An exposed β-strand edge poses a double chemical problem: a partner must satisfy its backbone hydrogen bonds while fitting the side chains around it. In this bacterial 3-beta hydroxysteroid dehydrogenase, the strand runs from Ala39 to Leu44, with a nonpolar helical surface and arginine-bearing loops nearby. The binder is a nanobody, and both chains are numbered sequentially rather than by an antibody scheme. All structures and binding effects described here are inferred by computation, not observed.

The target sequence is: MAAGRESVETDPADTGSLAHFRIPGERACLSFAEHGVRASVVRLAPTVHGPGDIGFVPMMVQAARTAGFSGYVGDGVNRWPAVHRADAAVLFRLALEHAPTGSALHGVAENLTLKSIAEKIAEKLALPVRSLGPEEAVAHFGSPFFATAYATDAPASGRLTRDLLDWSPRHPTLLQDLDEGDYFDAPTGATADRWA

The starting nanobody is: QVQLVQSGGGLVQAGGSLRLSCAASVRVDSFNTTGWYRQAPGKQRELVADISRGGRINYADSGKGRFTISRDNAKNTVYLQMNRLKPEDTAVYYCHAIIPLTDWVIAWGQGTQVTVSS

Modelled complex:
Amino acid sequence: MAAGRESVETDPADTGSLAHFRIPGERACLSFAEHGVRASVVRLAPTVHGPGDIGFVPMMVQAARTAGFSGYVGDGVNRWPAVHRADAAVLFRLALEHAPTGSALHGVAENLTLKSIAEKIAEKLALPVRSLGPEEAVAHFGSPFFATAYATDAPASGRLTRDLLDWSPRHPTLLQDLDEGDYFDAPTGATADRWA
Amino acid sequence: QVQLVQSGGGLVQAGGSLRLSCAASVRVDSFNTTGWYRQAPGKQRELVADISRGGRINYADSGKGRFTISRDNAKNTVYLQMNRLKPEDTAVYYCHAIIPLTDWVIAWGQGTQVTVSS
Repeated sequence: MAAGRESVETDPADTGSLAHFRIPGERACLSFAEHGVRASVVRLAPTVHGPGDIGFVPMMVQAARTAGFSGYVGDGVNRWPAVHRADAAVLFRLALEHAPTGSALHGVAENLTLKSIAEKIAEKLALPVRSLGPEEAVAHFGSPFFATAYATDAPASGRLTRDLLDWSPRHPTLLQDLDEGDYFDAPTGATADRWA
Repeated sequence: QVQLVQSGGGLVQAGGSLRLSCAASVRVDSFNTTGWYRQAPGKQRELVADISRGGRINYADSGKGRFTISRDNAKNTVYLQMNRLKPEDTAVYYCHAIIPLTDWVIAWGQGTQVTVSS
């Protein structure tokens, strides 16, 4: 699994690496018939980062604060696609302007190992990193769904999308956002309000 | 299955008005963004107007002050009121929706010709 190829836009939607992040019941509902003949699909990276992010990475930050260490599952070489939200917004505009109907597009700028994300969080919080077993991951991340997600190797390529639409991600990378963004500036109160 | 069905359009004299309609097979209040693009022959599609889920509206400069986008959630329909039409507004007009399903869907209407004669 970890040594597998990146999923590409031409891969079936229900078997591609990005399908791993869908809520379990919803995976059974995926079909091209749901899109109609005059539609295209944008498959976003599970990590859409930037100001006001309430997704998987802020949850890792909160789990680390609660536990006193930044956790990753197993050897942490499982890879996650990421895209900055401003780059994703540009992709949607380019798709509206130029994408043929029936296109499948990947909103993916990069792939990172979960260990690299956990290490950056540890650095920013001055905490140790820790490898977690499956049961420890459920406790650390709060549910079997999130533990499975953080354990998943799901690399995805955006190359065909970038070529088709001349899309060039140019906003900060995830690690740059962790270094310079707001992920650590507004502790529990402000984040909780946005999350609620 | 997501479908957008357009109506309205046609031939109108310069200075006239038209209202375009776009009826959706799913709830329009579930759309992240919906609106209108147009395409003149030999040109790329260009934005005319869009409206977000929260009601934020954006107009392209070419129609600003003359065009009004609106959304009727009860009728599942999005409208584009076009006033003081110019020959430069001649194009095929397409409604669209960006819909946050499991995967994000970009859906288009079938297109409506608007022709403005001088």

The nanobody's CDR3 loop lies along the strand, with Trp104, Ile106 and the adjoining framework residue Trp108 making backbone hydrogen bonds to the target's Val42, Ser40 and Arg38, respectively. Its Asp103 forms a salt bridge with target Arg22. This design is the initial baseline, meaning the best design so far, against which each variant is judged. All substitutions are in the nanobody.

The predicted binding outcome for Thr102Val with Val105Ile, relative to the baseline, is a large loss. In the baseline, Thr102 rests against target Arg22 and Leu30, while Val105 only grazes target Ala39 and Ser40. The variant has no reliable pose, so contacts cannot explain why two modest CDR3 substitutions cost so much.

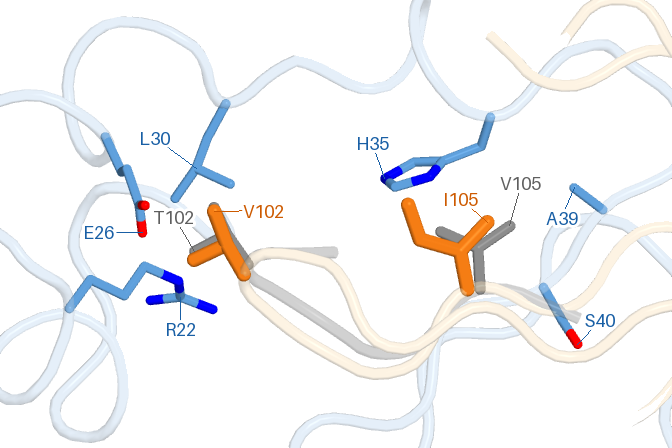
Thr102Val and Val105Ile are overlaid on the baseline pose near target Arg22, Leu30 and Ser40, with old side chains gray, new ones orange and target residues blue. The close-ups each come from a single predicted structure, whose polar contacts are dashed; some don't hold up in repeat predictions, and the text doesn't count them.

Modeling suggests that, upon Val105Tyr and Ile106Val, the binder loses much of its affinity. Tyr105 reaches target Val41. Val106 keeps the backbone bond and its contacts with target Phe92 and Leu96, but exchanges target Val42 for Ala95. The whole pose also shifts, so neither substitution can be blamed alone.

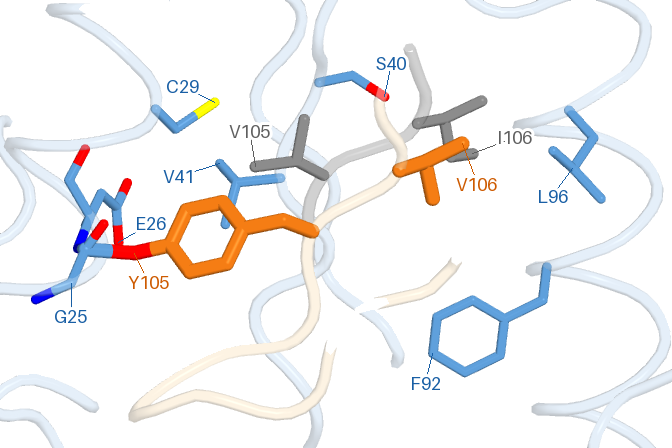
Val105Tyr and Ile106Val are shown with target Ser40, Val41, Phe92 and Leu96.

When Asn32Asp and Thr102Val are modeled, the complex is essentially unaffected, and the baseline stands. Position 32, in CDR1, makes no lasting target contact in either form. Val102, similar in shape to threonine, retains target Arg22 but loses Leu30. Its apparent tolerance here casts suspicion on Val105Ile in the earlier pair.

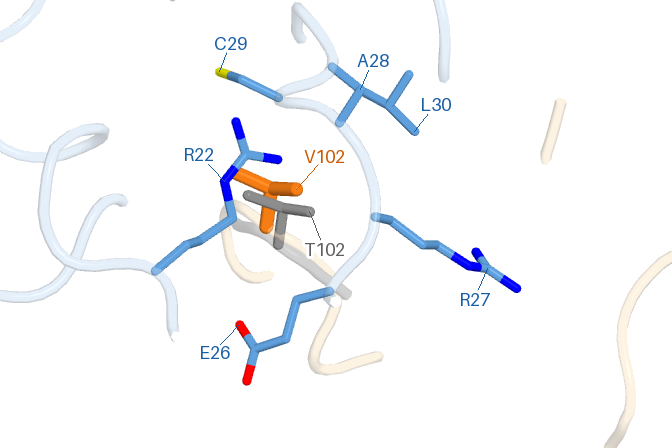
Thr102Val is shown with target Arg22, Glu26 and Leu30.

The next changes are Asp103Ile and Trp104Ser, and the predicted outcome is a steep decline. Ile103 still touches target Val41 and Arg43 but cannot form the salt bridge. Ser104 preserves the backbone bond and touches target Phe92, yet lacks the indole that covered target Val42 and Leu44. Thr102 also leaves target Arg22. Backbone pairing apparently cannot make up for the lost charge and nonpolar surface.

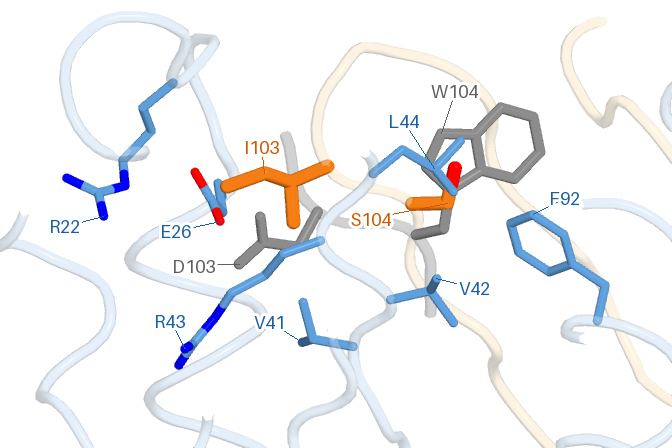
Asp103Ile and Trp104Ser are shown with target Arg22, Val42, Leu44 and Phe92.

For Thr102Asp with Ile106Met, the computed outcome is a large loss. The pair puts a charge where threonine met target Arg22 and Leu30, and a flexible chain where isoleucine fitted against target Val42, Phe92 and Leu96. No dependable pose emerges to show which matters more.

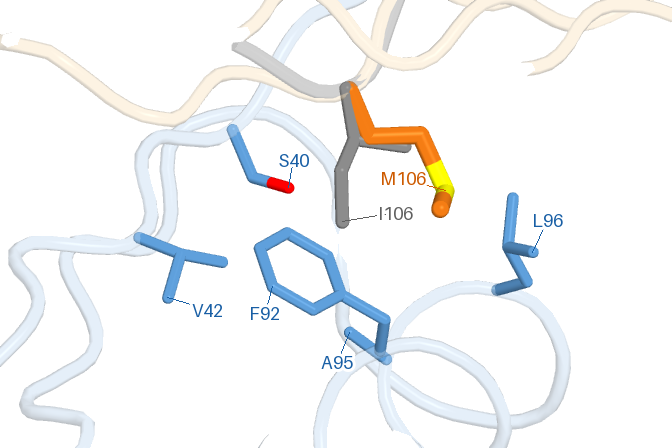
Ile106Met is overlaid on the baseline pose beside target Val42, Phe92 and Leu96.

Upon Asp103Ser and Ala107Ser, modeling suggests that the binder loses considerable affinity. Ala107 had only brushed target Arg38 and Ala39, whereas Asp103 supplied the countercharge for target Arg22. Removing that charge is the likelier cause, although the variant's placement is too uncertain to confirm it.

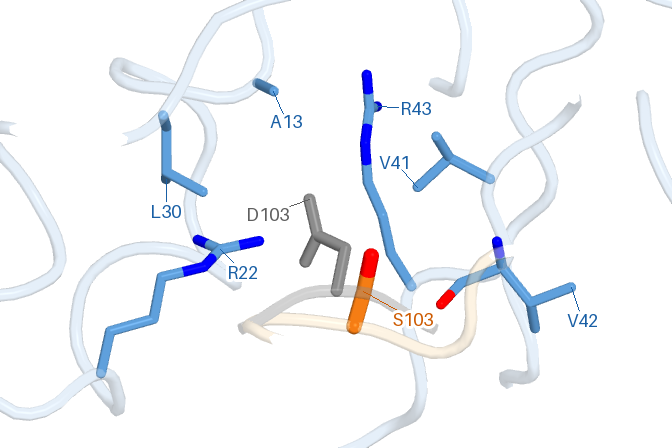
Asp103Ser is overlaid on the baseline pose near target Arg22, Val41 and Arg43.

When Ile98Thr and Ala107Tyr are modeled, the complex is strongly destabilized, with no well-defined pose. Ile98, in CDR3, lay against the target's helical Phe92 and Leu96, a surface probably less suited to polar threonine. Tyrosine also adds considerable bulk near target Arg38 and Ala39. Either could be responsible.

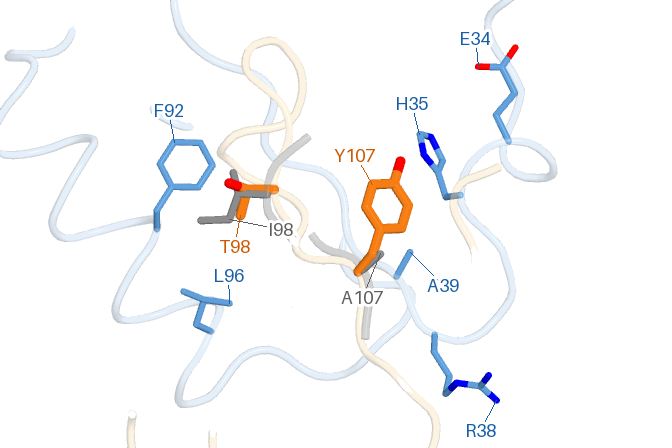
Ile98Thr and Ala107Tyr are overlaid on the baseline pose near target Arg38, Ala39, Phe92 and Leu96.

Ile106Val is now made alone, and the predicted outcome is a decline. The backbone bond to target Ser40 survives, but the side chain again trades target Val42 for Ala95. One carbon shorter, valine probably fills the space between strand and helix less completely. The loss is milder than when Val105Tyr accompanied it.

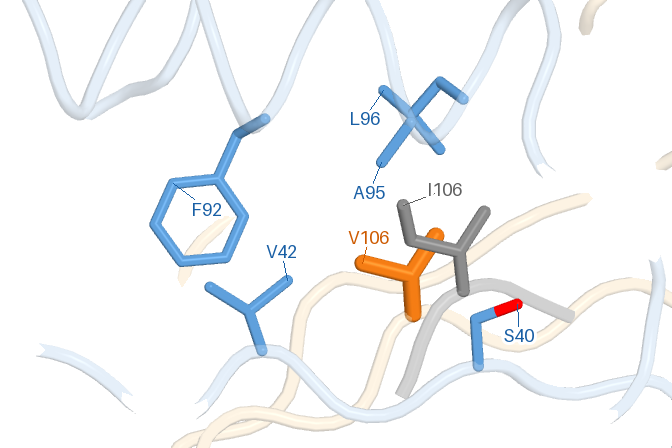
Ile106Val is shown with target Ser40, Val42, Phe92, Ala95 and Leu96.

The predicted outcome for Thr102Asp with Val105Ile is a large loss. Position 102 had touched target Arg22 and Leu30, and position 105 had skimmed the strand, but the variant cannot be placed reliably. Both substitutions have appeared in other unfavorable pairs, and neither has been isolated.

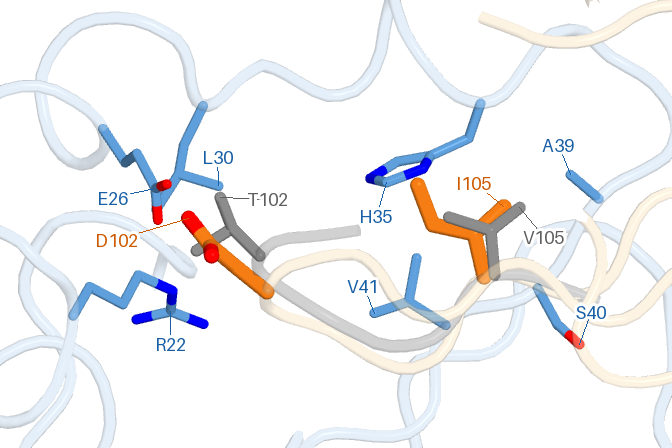
Thr102Asp and Val105Ile are overlaid on the baseline pose near target Arg22, Glu26, Leu30 and Ser40.

Modeling suggests that, upon Val105Trp, the binder gains affinity. Where valine scarcely reached the strand, the indole lies against target Ala39, Ser40 and Val41 and extends to Cys29, Leu30 and Phe32. A broad, flat ring apparently covers this largely nonpolar patch in a way that isoleucine and tyrosine, in their paired variants, did not. This variant becomes the baseline.

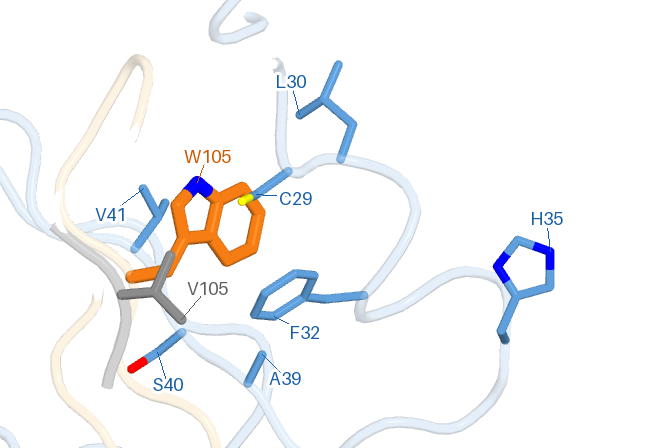
Val105Trp is shown with target Cys29, Leu30, Phe32, Ala39, Ser40 and Val41.

When Ile98Pro is modeled, the complex is strongly destabilized and has no trustworthy pose. In the current baseline, Ile98 rests on target Phe92. Proline shortens that reach, removes a backbone NH and restricts the chain, so it may disturb the shape of CDR3 as well as the contact.

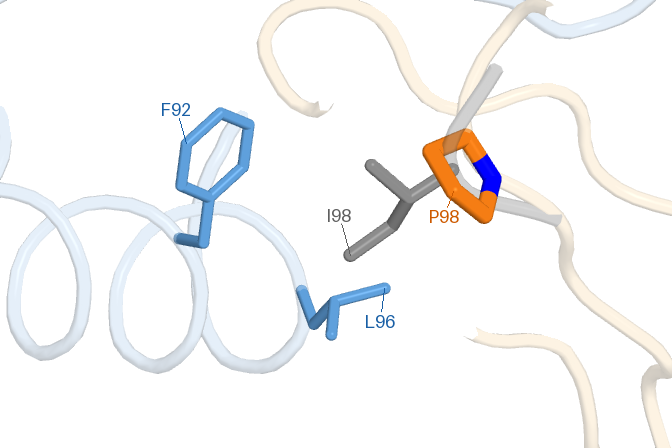
Ile98Pro is overlaid on the baseline pose beside target Phe92 and Leu96.

Another variant combines His96Pro with Asp103Asn, and predicted binding declines sharply. His96, at the base of CDR3, had touched target Leu96. Proline there may distort the loop, while asparagine keeps aspartate's shape without its charge for target Arg22. No settled pose is available to distinguish these effects.

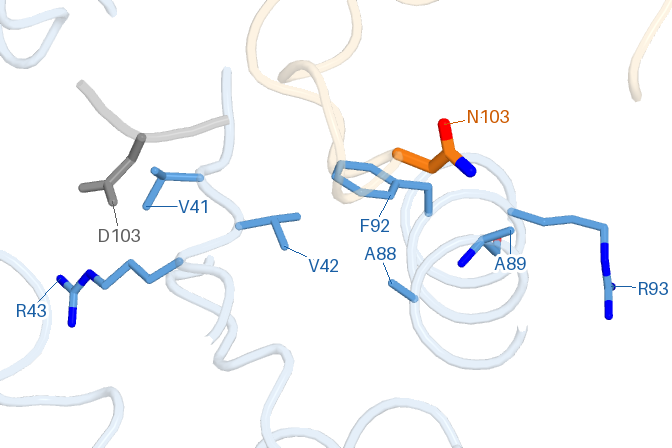
Asp103Asn is overlaid on the baseline pose near target Val41, Val42 and Arg43.

For Asp103Thr with Trp105Leu, the computed outcome is a loss. Thr103 gives up the salt bridge and only grazes the strand, while Leu105 retains just target Phe32 from the patch that tryptophan covered. Ile106 shifts from target Ala95 to Val42. Both substitutions remove interactions, and both plausibly contribute.

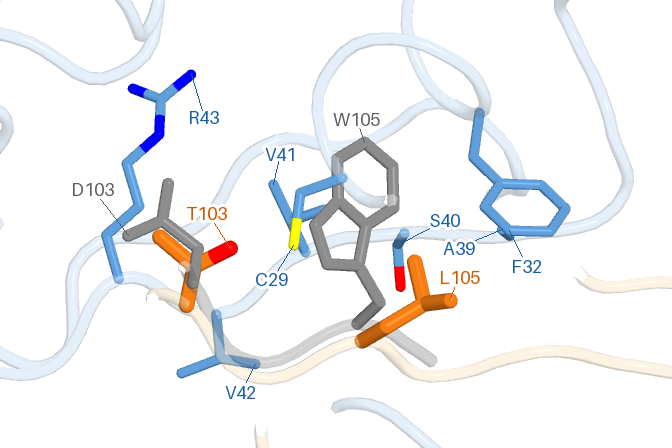
Asp103Thr and Trp105Leu are shown with target Phe32, Val41, Val42 and Arg43.

Upon Thr102Ile, modeling suggests that the binder loses affinity. Isoleucine keeps threonine's contact with target Arg22 and adds Ile23, so the contacts do not explain the result. Since valine seemed tolerated, the extra length may be awkward beside this target loop.

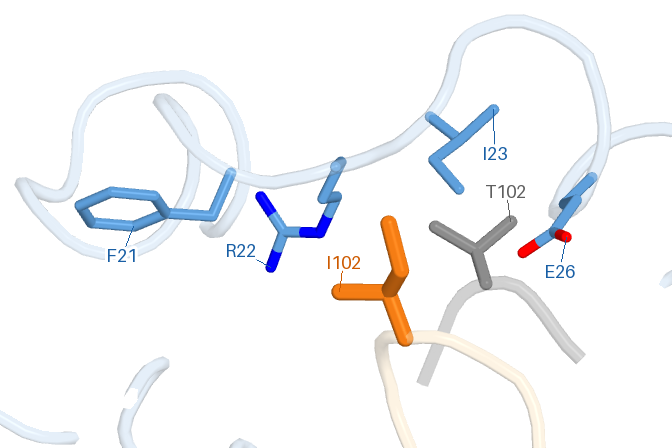
Thr102Ile is shown near target Arg22, Ile23 and Glu26, with the earlier binder overlaid on the new pose.

When Thr102Ser and Ala107Val are modeled, the complex is stabilized. Ser102 keeps target Arg22, and Val107 lightly touches target His35 as well as Arg38 and Ala39. Elsewhere, the nanobody's Gln1 gains contact with target Glu34, and its Trp105 with target Ser31. The binder may be seating more closely, although neither substitution can be credited alone. Both are carried into the new baseline.

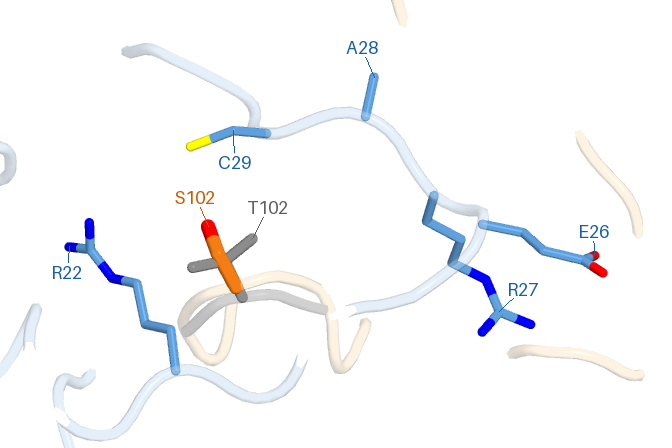
Thr102Ser is shown with target Arg22, Glu26 and Arg27.

The next change is Arg53Phe, in CDR2, and the predicted outcome is a steep decline. Arg53 has no persistent target contact, and the variant yields no credible pose. The interface contacts therefore offer no explanation, though an indirect effect on loop conformation is possible.

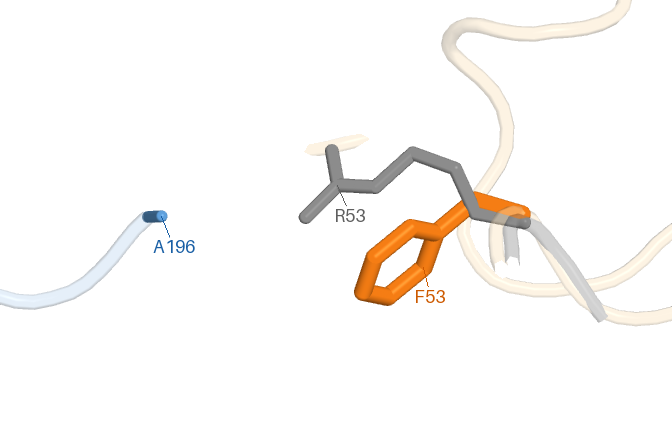
Arg53Phe is overlaid on the baseline pose, with target Ala196 drawn.

The predicted binding outcome for Asp103Glu with Ile106Val is a loss, so the baseline stands. Glu103 keeps the salt bridge to target Arg22 and adds another to Arg43, while Val106 trades target Ala95 for Phe92. However, the nanobody's Gln1, Leu101 and Trp105 lose touch with target Glu34, Leu30 and Ser31, respectively. Because Ile106Val was unfavorable alone, glutamate itself is not necessarily harmful.

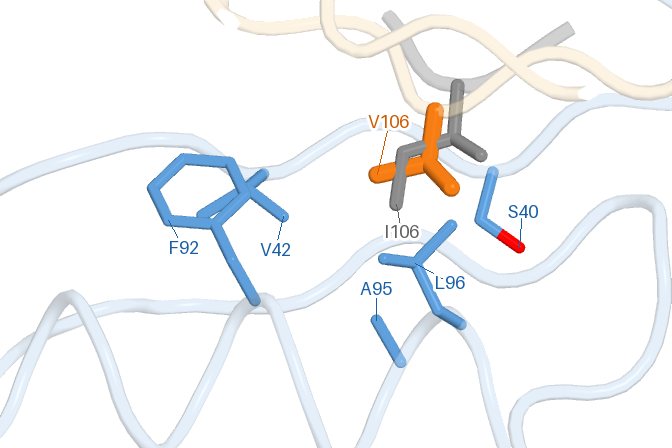
Ile106Val is shown with target Ser40, Val42, Phe92, Ala95 and Leu96.

The best design overall carries Thr102Ser, Val105Trp and Ala107Val. It has a confidently modeled interface and is predicted to bind far better than the starting nanobody.

Its sequence is: QVQLVQSGGGLVQAGGSLRLSCAASVRVDSFNTTGWYRQAPGKQRELVADISRGGRINYADSGKGRFTISRDNAKNTVYLQMNRLKPEDTAVYYCHAIIPLSDWWIVWGQGTQVTVSS

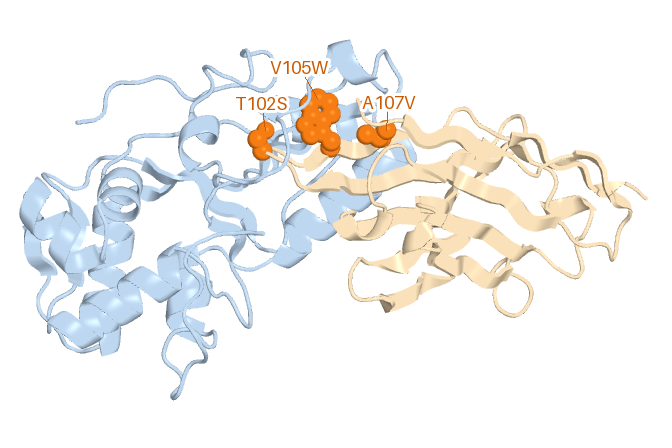
The final complex is shown with the target pale blue, the binder pale orange and the substituted side chains as orange spheres.

The predictions favor a binder that pairs with the target strand through the backbone of positions 104, 106 and 108 and covers the nonpolar surfaces on either side. Tryptophan at 105 spans the patch around target Leu30, Phe32 and Val41, and gives the only gain traced to a single substitution. Trp104 covers target Val42, Leu44 and Phe92, while isoleucines at 98 and 106 meet the helix bearing target Phe92 and Leu96, helped by the nanobody's Tyr37, His96 and Trp108. An acidic residue at 103 appears to suit target Arg22, although every replacement of Asp103 came with another substitution. Small, uncharged residues are preferred at 102 and 107, with serine and valine the best combination tried.

The predictions argue against proline at the base of CDR3, valine at 106, isoleucine at 102 and phenylalanine at 53. Less certainly, they disfavor aspartate at 102, loss of the charge at 103 and smaller replacements for Trp104 or Trp105. An added contact or salt bridge is no guarantee of better predicted binding, particularly when the surrounding fit loosens.